# Recognizing a charged surface: an antibody Fv against AlpA

The phage transcriptional regulator AlpA from Desulfovibrio posed a problem of mixed chemistry. Its binding site combined a stretch rich in lysine and arginine, a group of nonpolar side chains, and a helix bearing several acids. A binder had to cover the nonpolar surface while leaving the neighboring charges either paired or in water. All structures and binding outcomes here were computed, and none was measured experimentally.

Target sequence: MTTHEIMAIPPAIPLEGFVRTKQVLQMFPIGRTTLWRKIRAGKFPKPRKLGPKTSVWDVAELRALKDSIMREDGNEQF

Starting antibody Fv: VH: QVQLQESGPGLVKPSETLSLTCSISGVSVRSYGWSWIRQSPGKGLEWIGYILAGGTTYYNPSLKSRLTISVDTSKNQFSLKITSVTAADTAVYYCASNKPFRNYGLAYWGQGTPVTVSS VL: EIVLTQSPATLSVSPGGRASLSCRASQSVRNDLSWYQQKPGQAPRLVIYGASSRATDISPRFSGSRSGTDFNLTISRMQSGDFAVYFCQQTDSIPWTFGQGTKLEIK

The predicted pose of the binder on its target:
């Protein structure tokens, strides 16, 4: 195996269920620090804790947010 | 176009529960984040809480133990309950919306509904 | 929580004049600072978001700026519809907070 075998490949994002931080950052390509800042600000769904080191997000909540960001009708401007 | 309208009783007795509903038109309640904000006589504006498009809630810590914000997708509404009210909860209550990820501020507001807490 | 301190409490300006309203945050809020106009009996109206971006249908006479934790709203060539109470708001951290307001009144 070559150097490519040691590179992490993020898990695919399921249509339903839960994802972890790495998959969230795959869906929303922002920095890890930026993610947590947005959660603190109330601008991103907060995770559920399954354990002390296990933060998960419901994919449905993330897709709802993605749809809001990707508004396509053009009527939504400030 | 997005329009918001508050409704609920204008008079609530002390120790009872304040219940308000915000009716939304022009967009699905699932599309934006939704806030409750109040403005009391002699005080400025106070953010009460917020429900994000997927159902996550954030509450002002000063009120957190008494608050519930919820969504009714079938009626395209979201609601506020504040338990154990006192005279300090007398205010004009607004519902408002924003796009939290893009941080565009509160672009849409209801007209406001006054609530008085009195015996 | 982040305190927003607005000054002055009241500002008197002649029609056609220029108003400058100040909002100081107790800690960094980045550019997550908005300004609202409120006339008697009405809901607040978004004027500026992102510290300096004008909201939809807001005249270019309104301008927002930031220097560190100090924010300003400037209104040039004051018109009768501009006399109102103005509030700043931060959305950097929960709880989101508002300043106490500046009343902009006719001189």

Numbering runs sequentially along each chain. Binder residues are marked HC (heavy chain) or LC (light chain), and unmarked residues belong to the target. Each mutant was compared with the parent sequence, meaning the best design up to that point.

## HC G to L at position 54

With G to L introduced at HC position 54, predicted affinity held steady. In CDR-H2, the glycine had only grazed E61 and A64, whereas leucine packed against A64. Hydrogen bonds to E76 and K43 were lost elsewhere and another to K43 formed, perhaps leaving little net change.

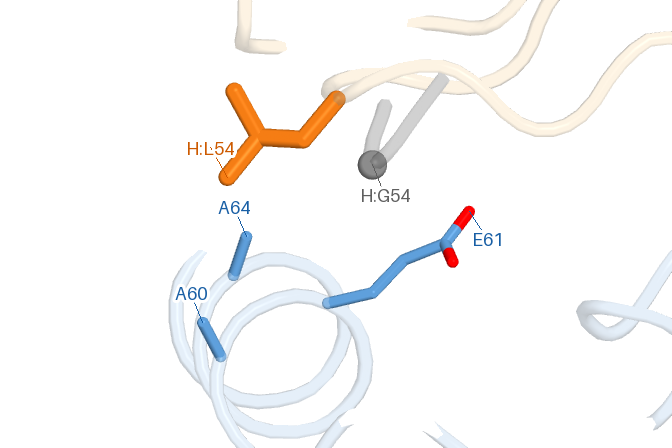
HC G to L at position 54 near target A60, E61 and A64, with the old side chain gray, the new one orange and target residues blue. Only one of the repeated predictions is pictured each time, with dashes for its possible hydrogen bonds; only those that persist from model to model count as bonds in the text.

## HC Y to F at position 104

Once Y to F was made at HC position 104, the modelled interaction remained like the parent's. This CDR-H3 ring left F78 and settled against K43, suggesting that neither its hydroxyl nor its original partner was essential.

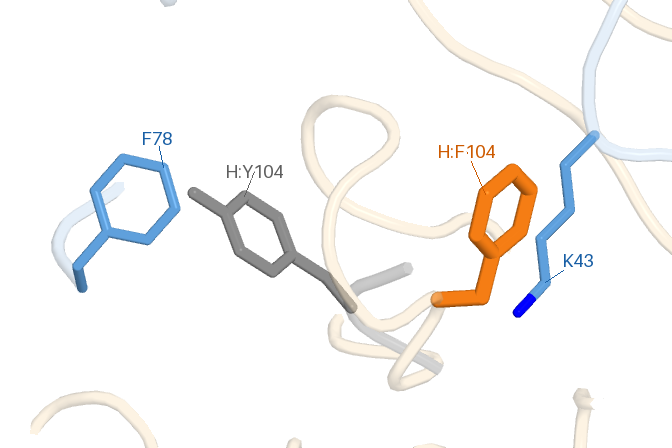
HC Y to F at position 104, with target K43 and F78.

## HC Y to F at position 58

When Y to F was introduced at HC position 58, predicted binding was essentially unchanged. The CDR-H2 ring still lay against G42 and K46, but without its hydroxyl it lost hydrogen bonds to the F44 and K46 backbone. A new salt bridge between HC R102 and E76 may have compensated.

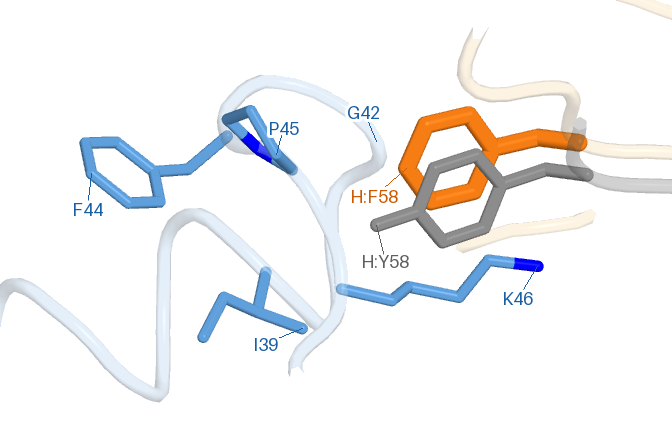
HC Y to F at position 58, with target I39, G42, F44, P45 and K46.

## LC D to N at position 92

Computed binding by the mutant with D to N at LC position 92 resembled that of the parent. The CDR-L3 aspartate had formed a salt bridge with R40, while the neutral amide merely brushed A41. The charge was apparently dispensable in this setting.

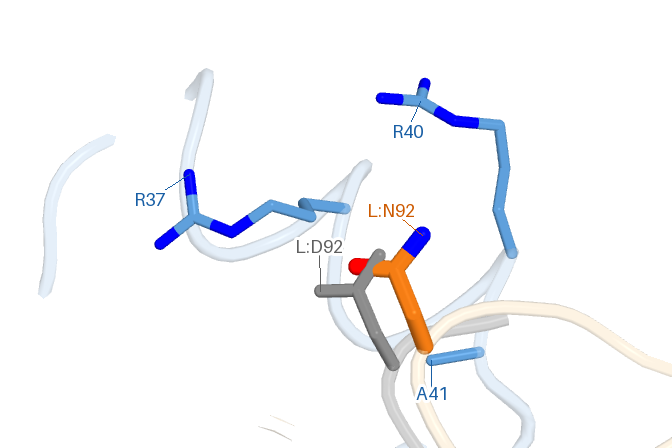
LC D to N at position 92, with target R37, R40 and A41.

## HC Y to L at position 104

Y to L at HC position 104 probably made no real difference to predicted affinity. Leucine gave up the packing on F78 and found no lasting partner. Like the phenylalanine mutant, it implied that this side chain contributed little.

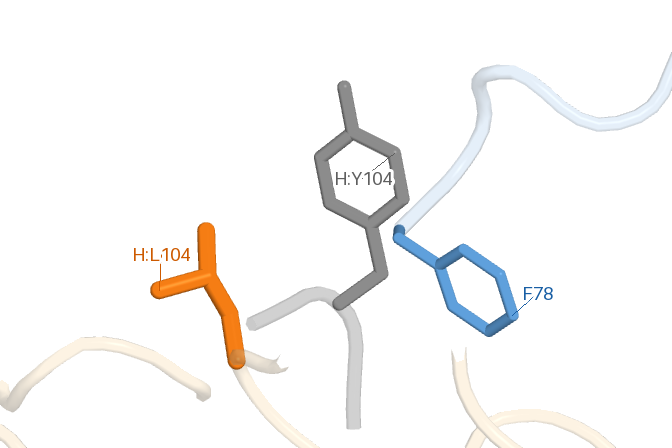
HC Y to L at position 104, with target F78.

## LC S to N at position 93

Owing to S to N at LC position 93, the modelled interaction was reinforced. Serine had scarcely reached R40 and A41 from CDR-L3, but asparagine packed against R40. The longer side chain plausibly covered more of the arginine while staying polar enough for its charged surroundings. This mutant became the parent sequence.

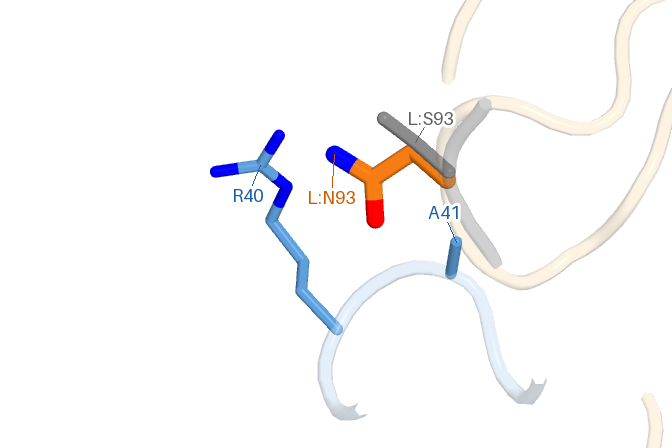
LC S to N at position 93, with target R40 and A41.

## LC D to L at position 92

With D to L introduced at LC position 92, predicted affinity fell. In the new parent, the aspartate made only glancing contact with R37 and A41. The mutant could not be placed reliably on the target, so its contacts were unknown. Since asparagine had been tolerated earlier, polarity may have mattered more than charge.

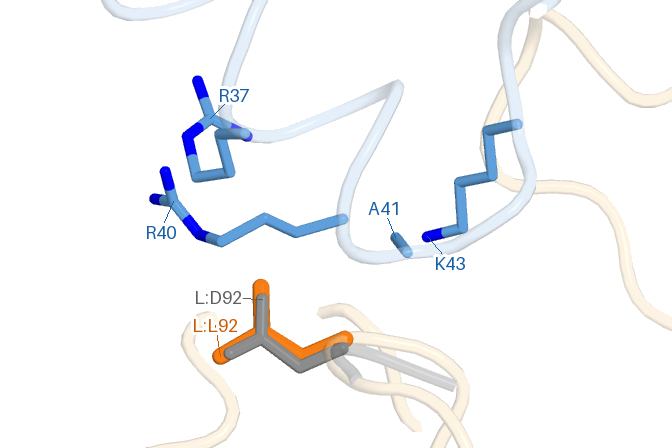
LC D to L at position 92, with target R37, R40, A41 and K43.

## HC T to S at position 56

Once T to S was made at HC position 56, the computed interaction was preserved. Threonine had sat loosely by P45, K46 and E61. Serine packed on P45 and hydrogen-bonded to E61 through both backbone and side chain, yet these added contacts brought no evident advantage.

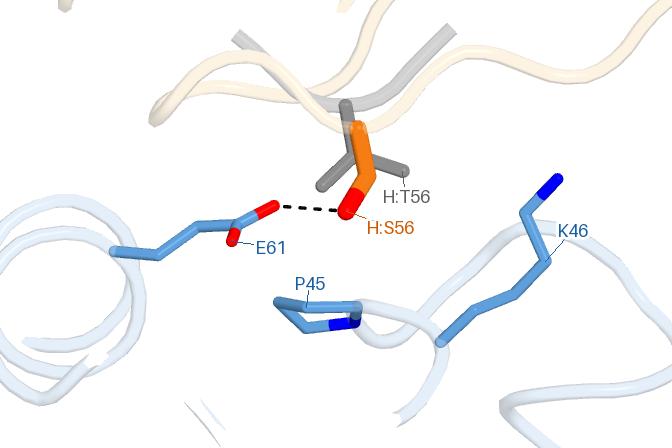
HC T to S at position 56, with target P45, K46 and E61.

## HC G to T at position 54

When G to T was introduced at HC position 54, predicted binding declined. Threonine packed against E61 and hydrogen-bonded to it, going beyond glycine's light contact, while HC S31 lost its bond to R71. Leucine had been tolerated, so size alone was an unlikely cause. Branching close to the backbone may have strained the loop.

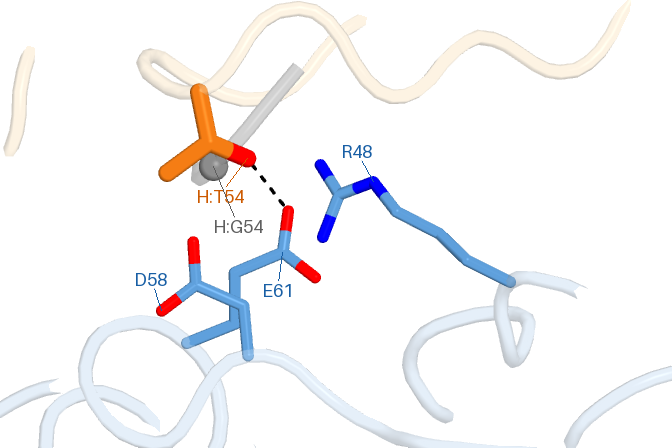
HC G to T at position 54, with target R48, D58 and E61 and the old binder superimposed on the new pose.

## HC N to K at position 103

Modelled binding by the mutant with N to K at HC position 103 trailed that of the parent. Asparagine had lain at the edge of K43, whereas lysine packed on F78, and HC Y32 lost its packing on E72. A positive charge so near K43 may have been unwelcome.

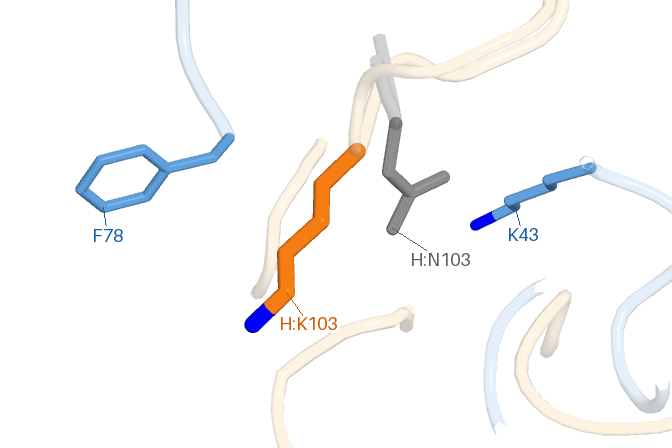
HC N to K at position 103, with target K43 and F78.

## LC D to S at position 32

D to S at LC position 32 probably meant a loss in predicted affinity. The CDR-L1 aspartate's salt bridge with K43 became a hydrogen bond from neutral serine. That lysine seemed to need a countercharge, and a new salt bridge between HC K99 and E72 did not make up the difference.

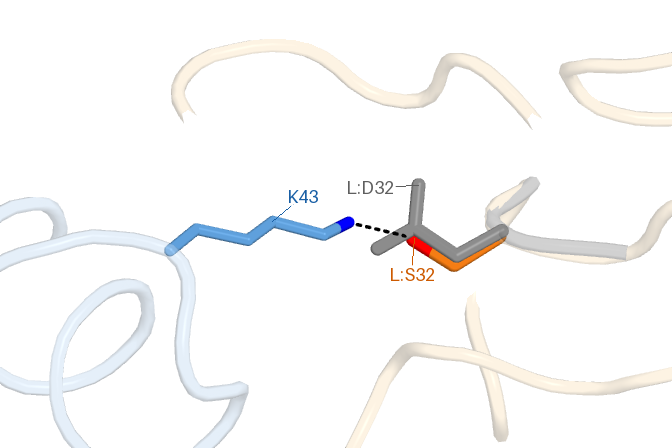
LC D to S at position 32, with target K43.

## LC W to R at position 96

Owing to W to R at LC position 96, the computed interaction was undermined. Tryptophan had donated a hydrogen bond to the A41 backbone, but arginine only skimmed A41, G42 and K43. The backbone bond between LC I94 and R40 also disappeared. The rigid indole may have braced CDR-L3 as a flexible cation could not.

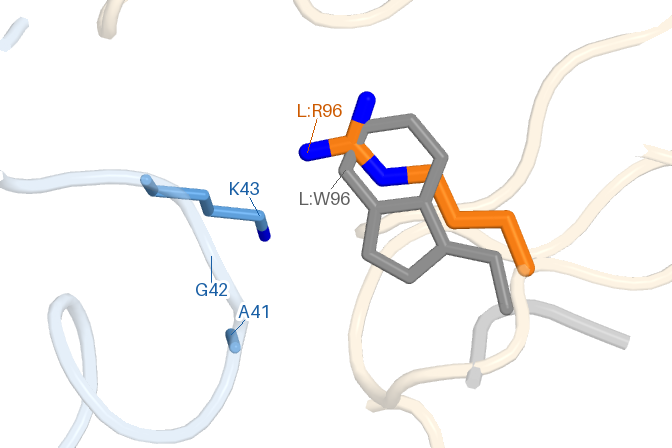
LC W to R at position 96, with target A41, G42 and K43.

## HC Y to M at position 32

With Y to M introduced at HC position 32, predicted affinity dropped. The CDR-H1 tyrosine had packed on E72 and E76 and hydrogen-bonded to E76. Methionine managed only slight contact with S68, and HC S31 lost its bond to R71. In this parent, the phenol apparently helped hold the loop against the acidic helix.

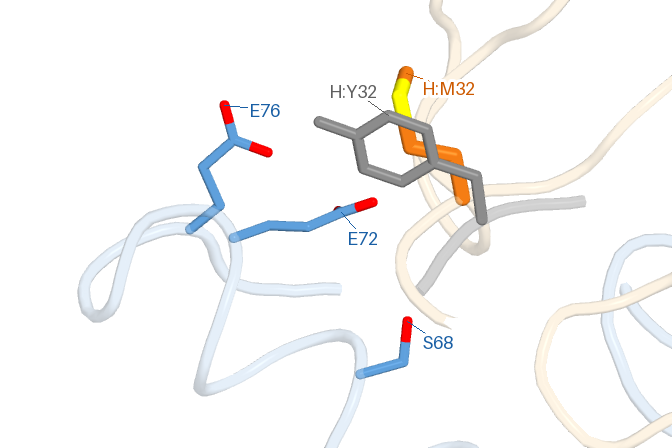
HC Y to M at position 32, with target S68, E72 and E76.

## HC L to F at position 52

Once L to F was made at HC position 52, the modelled interaction was strengthened. Leucine had covered F44 and P45, and phenylalanine extended that coverage to G42 and K43. Nearby, HC T56 gained packing on K46, and HC Y58 gained hydrogen bonds to the I39 and K46 backbone. The broad ring likely seated CDR-H2 more closely on this target loop. The mutation was carried forward.

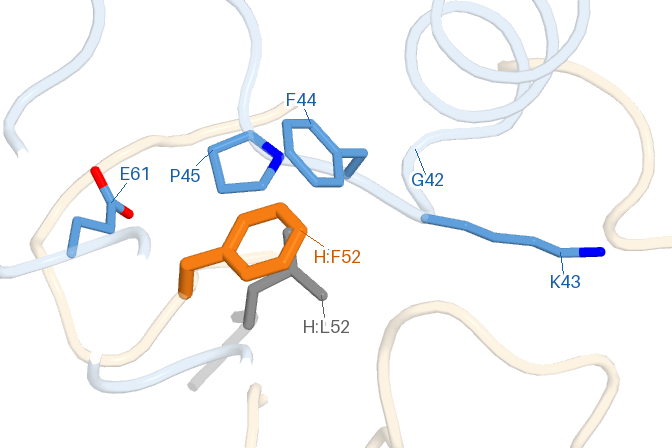
HC L to F at position 52, with target G42, K43, F44, P45 and E61.

## LC I to V at position 94

When I to V was introduced at LC position 94, predicted binding held steady. The shorter side chain lost its packing on A41 and G42, but the backbone hydrogen bond with R40 survived and was perhaps the more important contact.

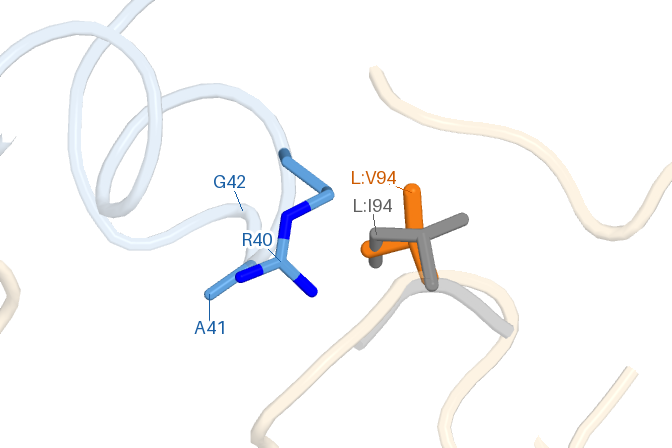
LC I to V at position 94, with target R40, A41 and G42.

## HC Y to L at position 50

Computed binding by the mutant with Y to L at HC position 50 surpassed that of the parent. Both residues lay at the fringe of G42, so direct contacts did not explain the gain. LC N93 acquired a hydrogen bond to R40, hinting that the smaller CDR-H2 residue let neighboring loops adjust. This mutant became the parent sequence.

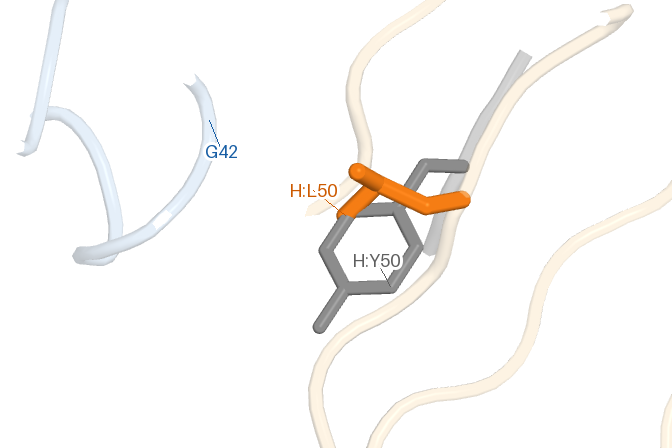
HC Y to L at position 50, with target G42.

## HC Y to L at position 32

Y to L at HC position 32 probably left predicted affinity as it was. By now the tyrosine only brushed S68 and E72, and leucine likewise grazed S68. Unlike the earlier methionine mutation, this one may have had little to disrupt locally. LC D92 and LC N93 lost their polar bonds to R40, however, without an evident penalty.

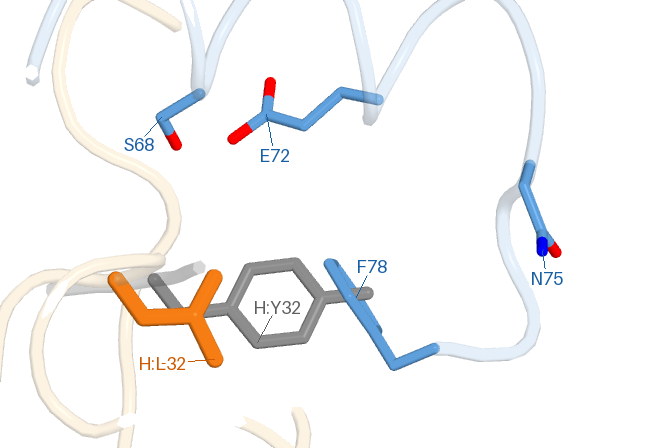
HC Y to L at position 32, with target S68, E72, N75 and F78.

## HC G to K at position 55

Owing to G to K at HC position 55, the modelled interaction was weakened. Glycine had lain just within reach of E61, but lysine formed no stable target contact despite the opposite charge. HC T56 lost its hydrogen bonds to E61, and HC F52 its packing on K43. The CDR-H2 turn may have needed glycine's conformational freedom.

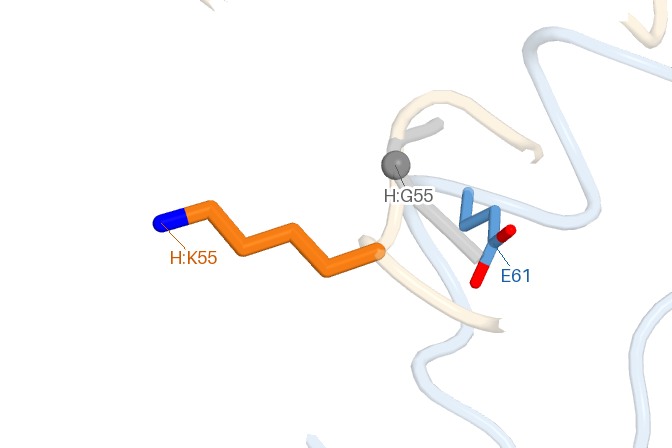
HC G to K at position 55, with target E61.

## The resulting design and its site

The best design combined S to N at LC position 93, L to F at HC position 52, and Y to L at HC position 50. Its predicted binding was far better than that of the starting antibody, and its interface was modelled with confidence.

Final sequence: VH: QVQLQESGPGLVKPSETLSLTCSISGVSVRSYGWSWIRQSPGKGLEWIGLIFAGGTTYYNPSLKSRLTISVDTSKNQFSLKITSVTAADTAVYYCASNKPFRNYGLAYWGQGTPVTVSS VL: EIVLTQSPATLSVSPGGRASLSCRASQSVRNDLSWYQQKPGQAPRLVIYGASSRATDISPRFSGSRSGTDFNLTISRMQSGDFAVYFCQQTDNIPWTFGQGTKLEIK

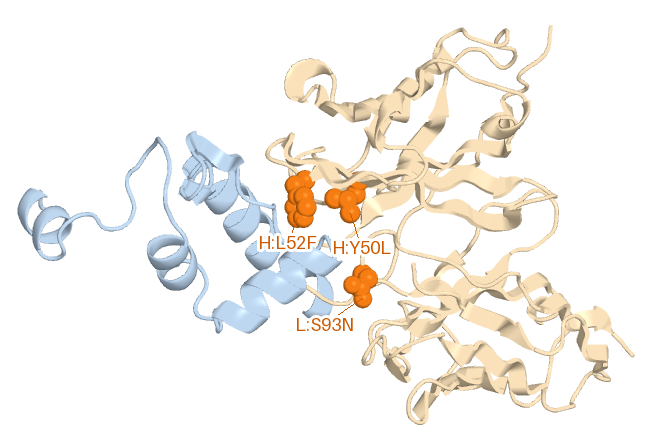
The final complex, with the target pale blue, the binder pale orange and side chains differing from the start shown as orange spheres.

The predictions favored close coverage of the target segment from R40 to K46. They preferred an aromatic ring at HC position 52 over G42 through P45, leucine over tyrosine at HC position 50, and an amide at LC position 93 against R40. They also favored keeping an acid at LC position 32 for K43, tryptophan at LC position 96 for the A41 backbone, and a polar residue at LC position 92. HC F101 packed against F28, I30, K38, F44 and I69 and appeared to be a nonpolar anchor, although it was never varied.

The side chains tried at HC positions 56, 58 and 104 and LC position 94 were tolerated, while the need for tyrosine at HC position 32 seemed to depend on the parent. The predictions argued against added positive charge at HC positions 55 and 103 or LC position 96, threonine at HC position 54, and leucine at LC position 92.